Designing a minibinder against an archaeal Brix domain protein

The target is a Brix domain-containing protein from an unclassified member of Candidatus Micrarchaeota, and the sequence used may be just one domain of it. Its site spans several strands and the neighbouring helices and loops, where charged side chains mix with hydrophobic ones.

Target sequence: MALFVTTSRKPSQLTRRVARFLGRVLGKYENRGKHGLAEVASRADAAGYSRLLLVYERKGNPAELSFYEDNWLEPLVLIRGLKEGGEKKKGKGYSVQGPAWARKLFGEGEGENVLIVEKDRLWFEFNGRKIGPELKIKVVEHGTRIE

Starting binder, 94 residues: GELRRLLRELLPRLQAEAAEADRRAAWKEDRIMGGRGRSRPRPSEDDPGFAEWEAESLEEDERAHREVARVRQALTGDNPAFVLIRQVKRILRQ

Modelled complex:
Amino acid sequence: MALFVTTSRKPSQLTRRVARFLGRVLGKYENRGKHGLAEVASRADAAGYSRLLLVYERKGNPAELSFYEDNWLEPLVLIRGLKEGGEKKKGKGYSVQGPAWARKLFGEGEGENVLIVEKDRLWFEFNGRKIGPELKIKVVEHGTRIE
Amino acid sequence: GELRRLLRELLPRLQAEAAEADRRAAWKEDRIMGGRGRSRPRPSEDDPGFAEWEAESLEEDERAHREVARVRQALTGDNPAFVLIRQVKRILRQ
Repeated sequence: MALFVTTSRKPSQLTRRVARFLGRVLGKYENRGKHGLAEVASRADAAGYSRLLLVYERKGNPAELSFYEDNWLEPLVLIRGLKEGGEKKKGKGYSVQGPAWARKLFGEGEGENVLIVEKDRLWFEFNGRKIGPELKIKVVEHGTRIE
Repeated sequence: GELRRLLRELLPRLQAEAAEADRRAAWKEDRIMGGRGRSRPRPSEDDPGFAEWEAESLEEDERAHREVARVRQALTGDNPAFVLIRQVKRILRQ
């Protein structure tokens, strides 16, 4: 499964860079512009994507990974830190190594890139080398999903 | 058939209504996540008070994220346009 990746409105340059990398590896990236959530979801549907990944920010920094498919998906994933600097060359497609929640949200798949998710961080690898940024994360469980 | 065509014609109108509700919710989200001023300035990581400051900062951030999540979930769960969009899409996928 591939993800349609975008940001909050009026993102900082750093937030946009993170989202673009995620989109390039996980599926597709589009600028958020001034579009509301329903409009972004409609654009994703038209492009053949059922699931959104939104990179939200707090005080100008990437702060949240939120997943949307007809409604918000759990868990909420907070970004607590960011290390840029991985290699830029990537492969095609991706697979996920990590806990069940990560495989569910990012999708189980096959591909040359590997998303590695640990308790408090996630990063990507291609041919055994880190690519793109590493994110320090915290998973927040909520029982407020409506559907 | 006729029903499917009518539902496809209705969907853009529902999306326009959802966009208006989303804009109102976005103002609430922006206030919460924009954060006016910091509670306390960030100390040096070598400062003996850094760990406590970091814990307070993370707790403040978590509260803001949870509050925004409630606003978002109320929008997409309770707003009639969002609810109807989901129902229409489920019918059209059959």

All structures and outcomes here are computed predictions, and none comes from an assay. Each round makes substitutions in the binder's running best and is compared with it.

Round 1 makes H65R in the binder's second helix, where histidine lies against the target's Ala63, Glu64 and Leu78 and hydrogen bonds to Glu64. The variant ranks about the same and is not kept. Arginine rests on the target's Leu76 and Leu78, so its long aliphatic stem may compensate for the lost bond.

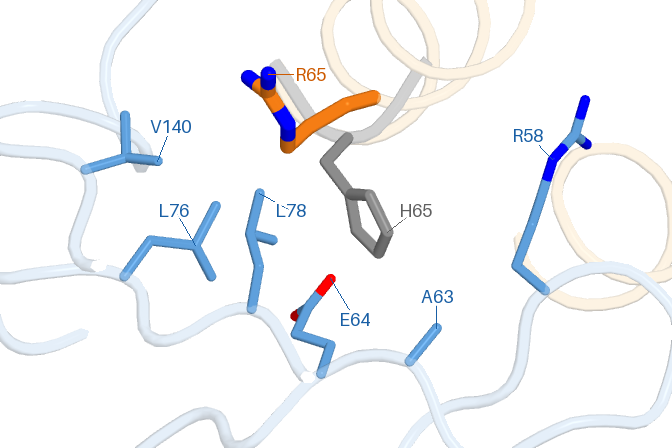
H65R near target Ala63, Glu64, Leu76 and Leu78, with the old side chain gray, the new one orange and target residues blue. Each close-up shows one of several predicted models, with close polar atoms joined by dashes; some don't hold up in repeat predictions, and the text doesn't count them.

Round 2 tries A26F in the first helix, at an alanine that only grazes the target's Arg9. The predicted effect is neutral. The ring settles against Arg9, but binder Ile32 loses its backbone hydrogen bond to target Arg58, perhaps cancelling the gain.

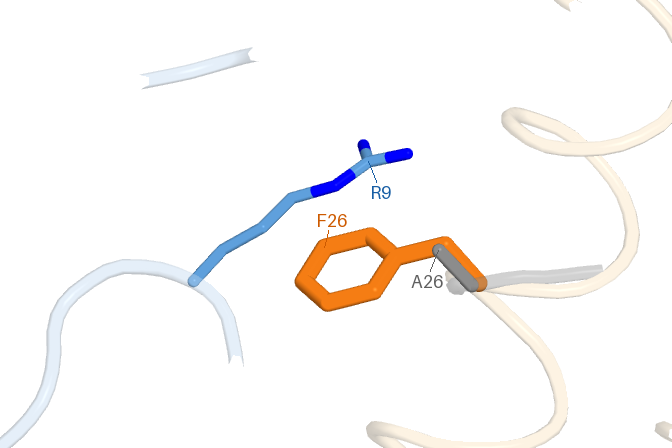
A26F beside target Arg9.

In round 3, Q15H replaces a first-helix glutamine that hydrogen bonds to the target's Ser42. The ranking hardly moves. Histidine touches target Ala38 and Ser42, apparently a fair exchange for the bond.

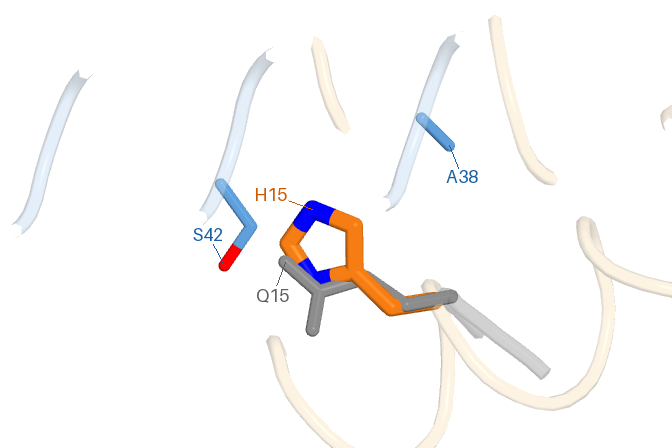
Q15H with target Ala38 and Ser42.

Round 4 combines E29D/L58Y/R72F/K89Y. Glu29 brushes the target's Tyr56 and Leu58 leans on its Arg80. Arg72 lies against target Tyr56 and Trp72 and pairs with Glu64, while Lys89 pairs with target Asp45. This variant is far less likely to bind, by the model, which cannot place it reliably. Trading salt bridges for aromatic rings may be responsible, but no substitution is isolated.

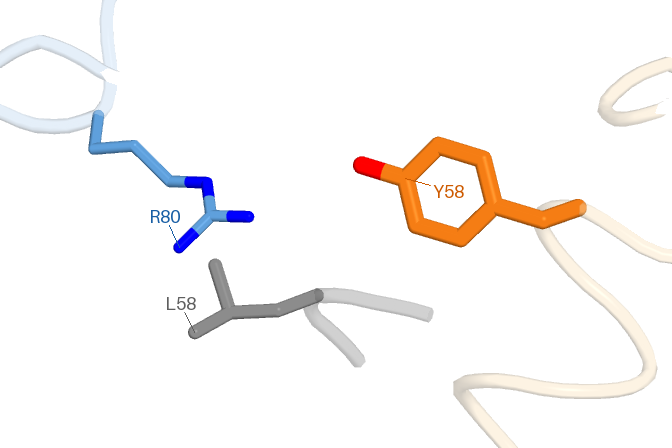
L58Y beside target Arg80, with the variant overlaid on the earlier pose.

Round 5 makes D78L in the second helix, where the aspartate has no lasting contact with the target. It ranks far worse. Leucine makes no contact either, yet the binder shifts and loses salt bridges to target Arg9 and Arg80. Local contacts do not explain this, though the aspartate might support the binder's own fold.

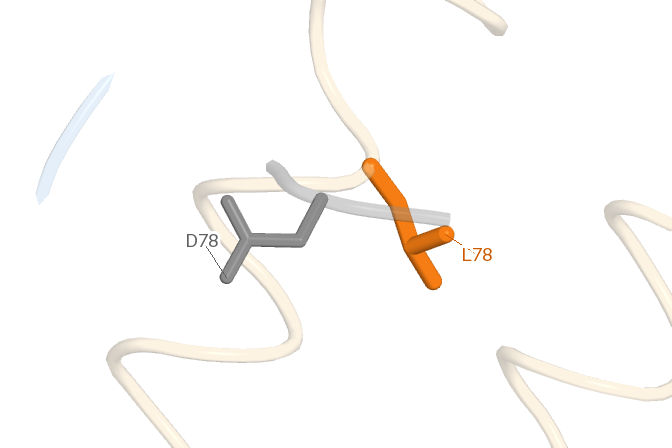
D78L, with the old binder overlaid on the new pose and no target residue close enough to draw.

Round 6 brings S39Y/P41R/A51I/L58E. Loop residue Ser39 and strand residues Pro41 and Ala51 make no consistent target contact, and Leu58 rests on the target's Arg80. The variant is predicted to bind better and becomes the running best.

Tyr39 lies against target Arg58 and Lys59 and hydrogen bonds to Arg58, while Arg41 reaches target Leu14 and Asn61. Ile51 pairs backbone to backbone with target Leu82, and Glu58 forms a salt bridge with Arg80 as binder Glu62 loses its own. Strand pairing and an acid facing a basic patch are plausible reasons, but the credit belongs to the set.

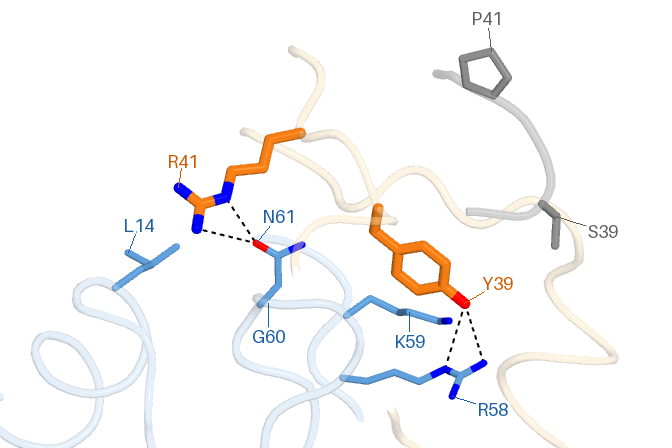
S39Y and P41R near target Leu14, Arg58, Lys59 and Asn61, with the old binder overlaid on the new pose.

Round 7 tests I32V/M33Q/R38K/W53R. Ile32 and Met33 contact the target's Arg58, and Arg38 its Lys59. Trp53, on the binder's second strand, nestles among target Leu14, Asn61, Pro62 and Ile79 to Leu82. The predicted effect is strongly negative. Val32 loses contact, Gln33 moves to target Tyr56 and Glu57, and Lys38 scarcely reaches Lys59. Arg53 keeps the backbone pairing but gives up most of the packing and puts positive charge near target Arg58 and Arg80, making it the likeliest, though unproven, cause.

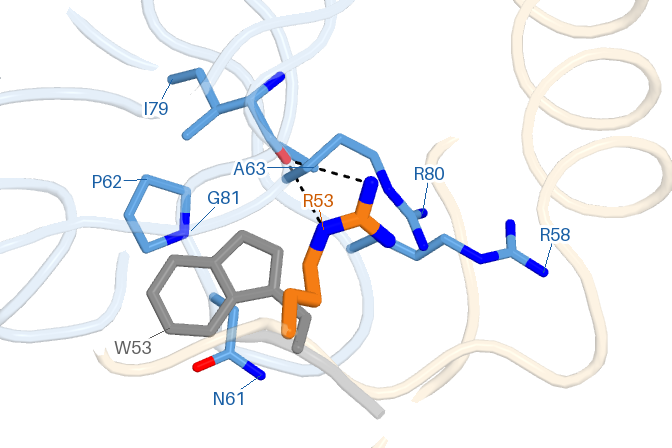
W53R among target Arg58, Asn61, Pro62, Ile79 and Arg80.

In round 8, R36N alters a loop arginine with no regular target contact. Predicted binding is essentially unchanged. Asparagine also stays clear of the target, which probably explains the tolerance.

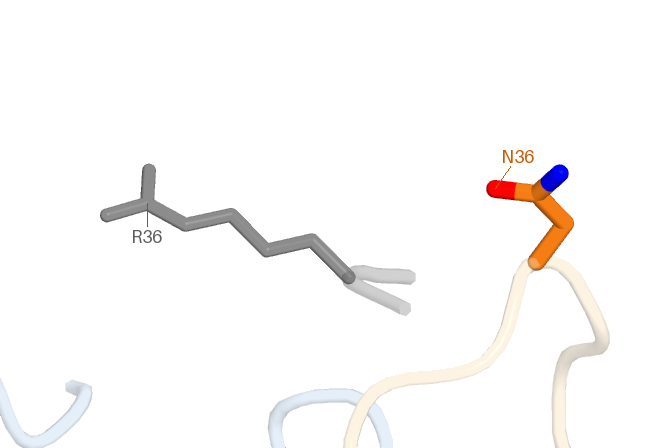
R36N, with the old binder overlaid on the new pose and no target residue within drawing range.

Round 9 makes R72Q alone, at the second-helix arginine that lies against target Tyr56 and Trp72 and forms a salt bridge with Glu64. It is expected to hurt badly. Glutamine retains contact with Trp72 but loses Tyr56 and Glu64. The position seems to need both reach and positive charge, which would also fit round 4.

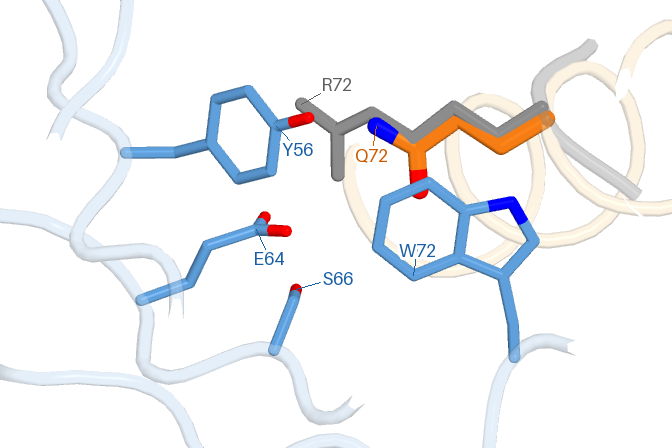
R72Q with target Tyr56, Glu64 and Trp72.

Round 10 introduces G34Y at a loop glycine whose backbone hydrogen bonds to the target's Lys59. It ranks level with the running best. Tyrosine bonds to target Glu57 and binder Met33 takes over the backbone link to Lys59, suggesting an adaptable loop.

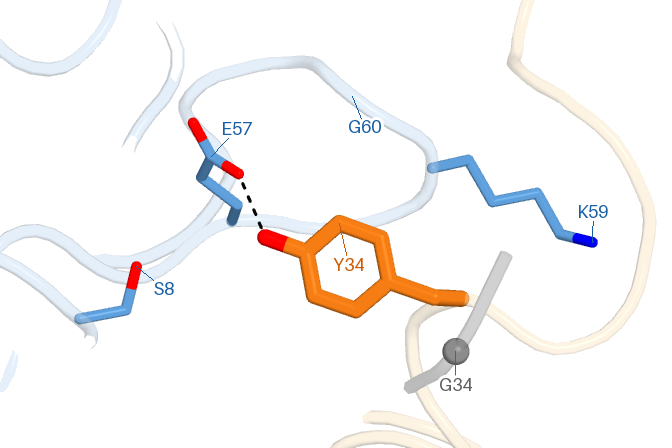
G34Y near target Glu57 and Lys59.

Round 11 combines A18M/I32V/F50L/H65Y. Ala18 skims the target's Ala38 and Ile32 bonds through its backbone to Arg58. Phe50 covers target Gly81 to Lys83, Arg121, Glu134 and Lys136, and His65 sits at the patch around Glu64. By the model, the variant is about as likely to bind, and it is not kept.

Met18 meets target Ala38 and Tyr65 lies on Glu64, Leu76 and Leu78, while Val32 loosens from Arg58 and Leu50 covers less surface. Gains may offset losses. The result also suggests that I32V alone does not explain round 7.

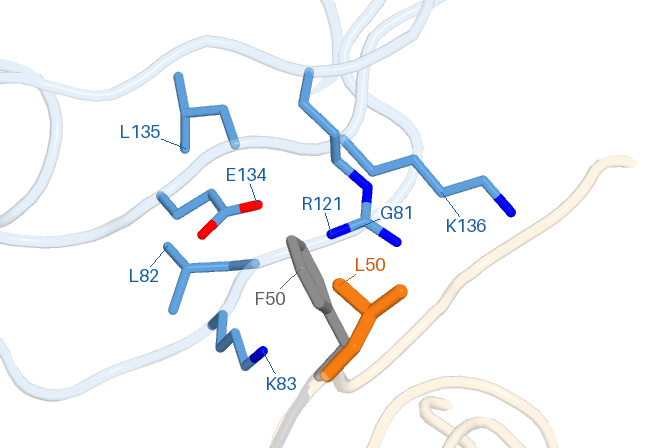
F50L with target Gly81, Leu82, Lys83, Arg121, Glu134 and Lys136.

In round 12, R93N removes a third-helix arginine paired with the target's Asp70. There is little predicted effect. Asparagine makes no lasting contact, so this salt bridge near the binder's end appears dispensable.

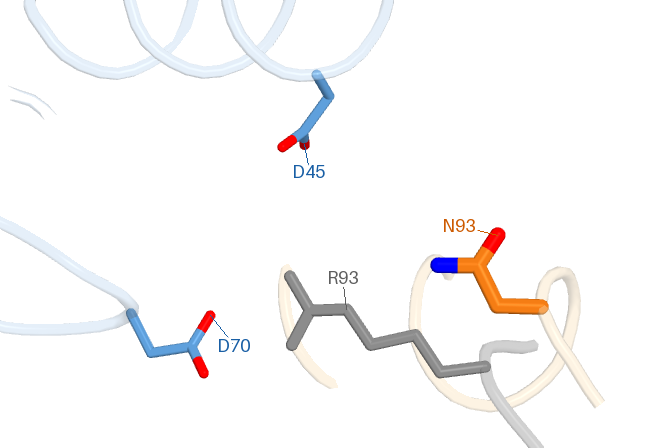
R93N near target Asp45 and Asp70.

Round 13 makes V83P in the third helix, at a valine without consistent target contact. The substitution is expected to help and is carried forward. Proline only brushes target Asp70, but elsewhere binder Glu60, Gln73 and Thr76 gain contacts with target Arg58, Asn71 and Leu37 respectively, while a few others lapse. The benefit is probably indirect, perhaps because proline stiffens the backbone near the start of this helix.

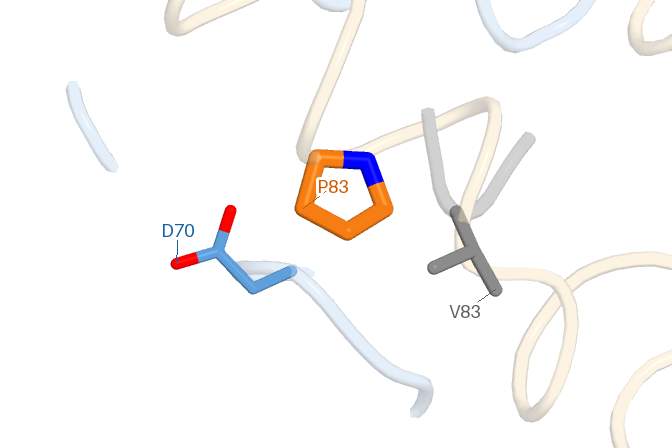
V83P beside target Asp70, with the old binder overlaid on the new pose.

Round 14 tries E52A/Q73W/R90Y/R93Y. Glu52 forms a salt bridge with the target's Lys136, Gln73 hydrogen bonds to its Asn71, and Arg90 and Arg93 now pair with its Asp45. The variant is predicted to bind far worse, and no dependable binding arrangement emerges. Stripping so many polar partners is a plausible cause, but their shares cannot be separated.

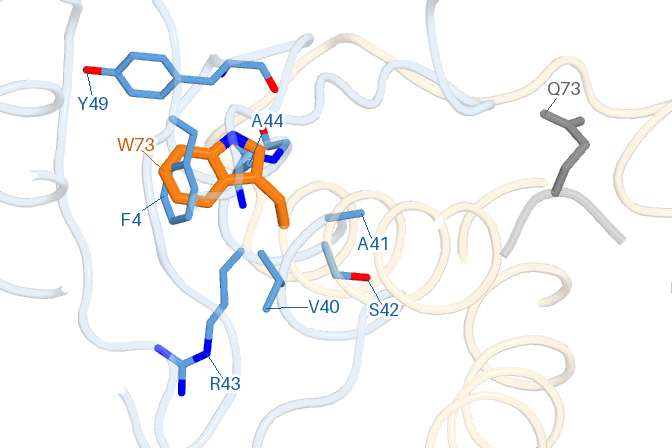
Q73W near target Ser42, Arg43 and Asp45, with the variant overlaid on the earlier pose.

Round 15 makes I32T/D47E/E52F/F82Y. Ile32 now just grazes target Arg58, Asp47 pairs with Arg121 and Lys136, Glu52 also pairs with Lys136, and Phe82 rests on target Leu37 and Ala38. It ranks much worse, and the binder shifts. Thr32 skims target Glu57, Glu47 keeps its salt bridges, and Tyr82 adds contact with target Tyr68 and a bond to the Ala38 backbone. Phe52 touches Lys136 without balancing its charge. That loss, shared with round 14, is a suspect but is never tested alone.

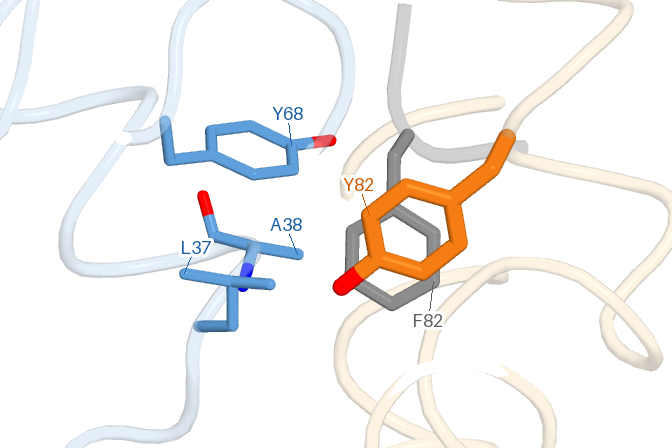
F82Y with target Leu37, Ala38 and Tyr68.

Round 16 combines I32V/E62K/R72L/F82R. Glu62 pairs with the target's Arg80 and Lys138, while Ile32, Arg72 and Phe82 sit as already described. The predicted effect is heavily negative, again with a displaced binder. Val32 and Lys62 have no stable contacts, Leu72 keeps only target Trp72, and Arg82 leaves its hydrophobic patch for target Asp70. Losing Arg72 could suffice, given round 9, and the charge reversal at 62 may add repulsion.

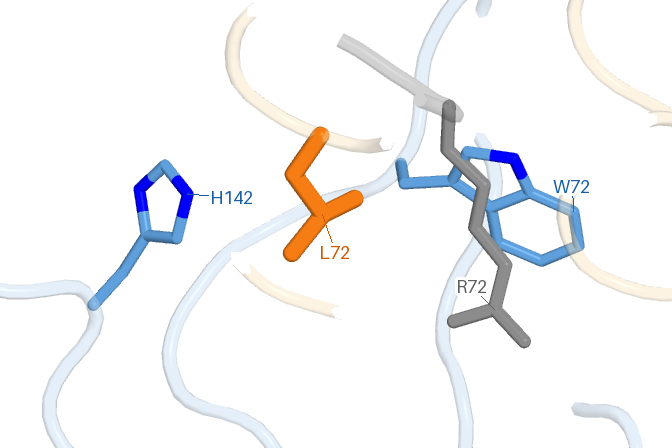
R72L near target Trp72 and His142, with the old binder overlaid on the new pose.

Round 17 makes Q73E at the second-helix glutamine that hydrogen bonds to the target's Asn71. The model finds it far less likely to bind and gives no trustworthy placement. Glutamate is similar in size but cannot donate a side-chain hydrogen bond, and target Asp70 may repel it. A need for a modestly sized, neutral amide would also fit the tryptophan variant of round 14.

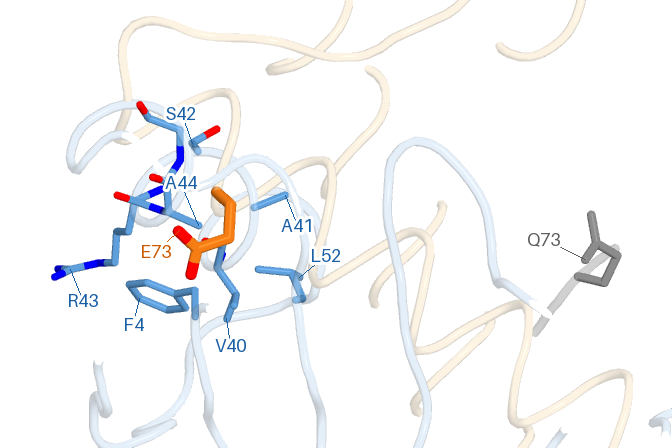
Q73E near target Ser42, Arg43 and Asp45, with the variant overlaid on the earlier pose.

The overall best is the round 13 design, carrying S39Y/P41R/A51I/L58E/V83P. It ranks better than the start, and its interface is predicted with confidence.

Final binder: GELRRLLRELLPRLQAEAAEADRRAAWKEDRIMGGRGRYRRRPSEDDPGFIEWEAESEEEDERAHREVARVRQALTGDNPAFPLIRQVKRILRQ

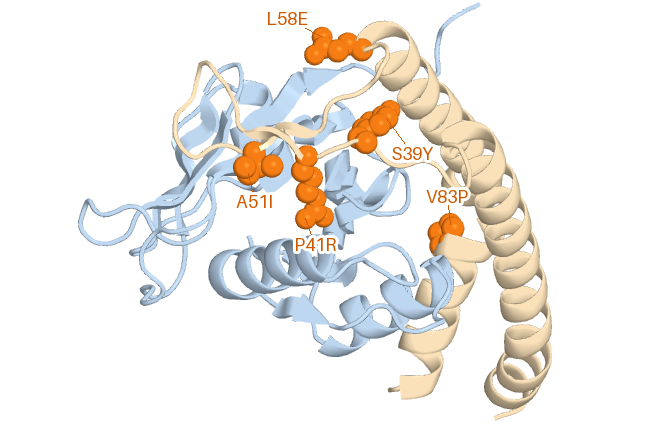
The final complex, with the target pale blue, the binder pale orange and side chains that differ from the start as orange spheres.

The predictions favor a binder that pairs a strand with the target's Arg80 to Leu82, using Ile51 and Trp53, with the tryptophan's large ring packed alongside. They favor acids at binder positions 47, 52 and 60 to 62, facing target Arg58, Arg80, Arg121, Lys136 and Lys138. Tyr39 and Arg41 extend the interface, and Phe82 suits target Leu37 and Ala38, though evidence for these side chains comes from grouped substitutions and modelled contacts.

Single substitutions give the clearest guidance for the binder: keep the long, positive Arg72 against target Tyr56, Glu64 and Trp72, the neutral Gln73 beside Asn71, and Asp78 and Pro83 despite their scant contact. Binder positions 15, 26, 34, 36, 65 and 93 tolerate the changes tried. The predictions argue against positive charge at 53 or 62, negative charge at 73, and replacing several salt-bridging residues with aromatic ones at once.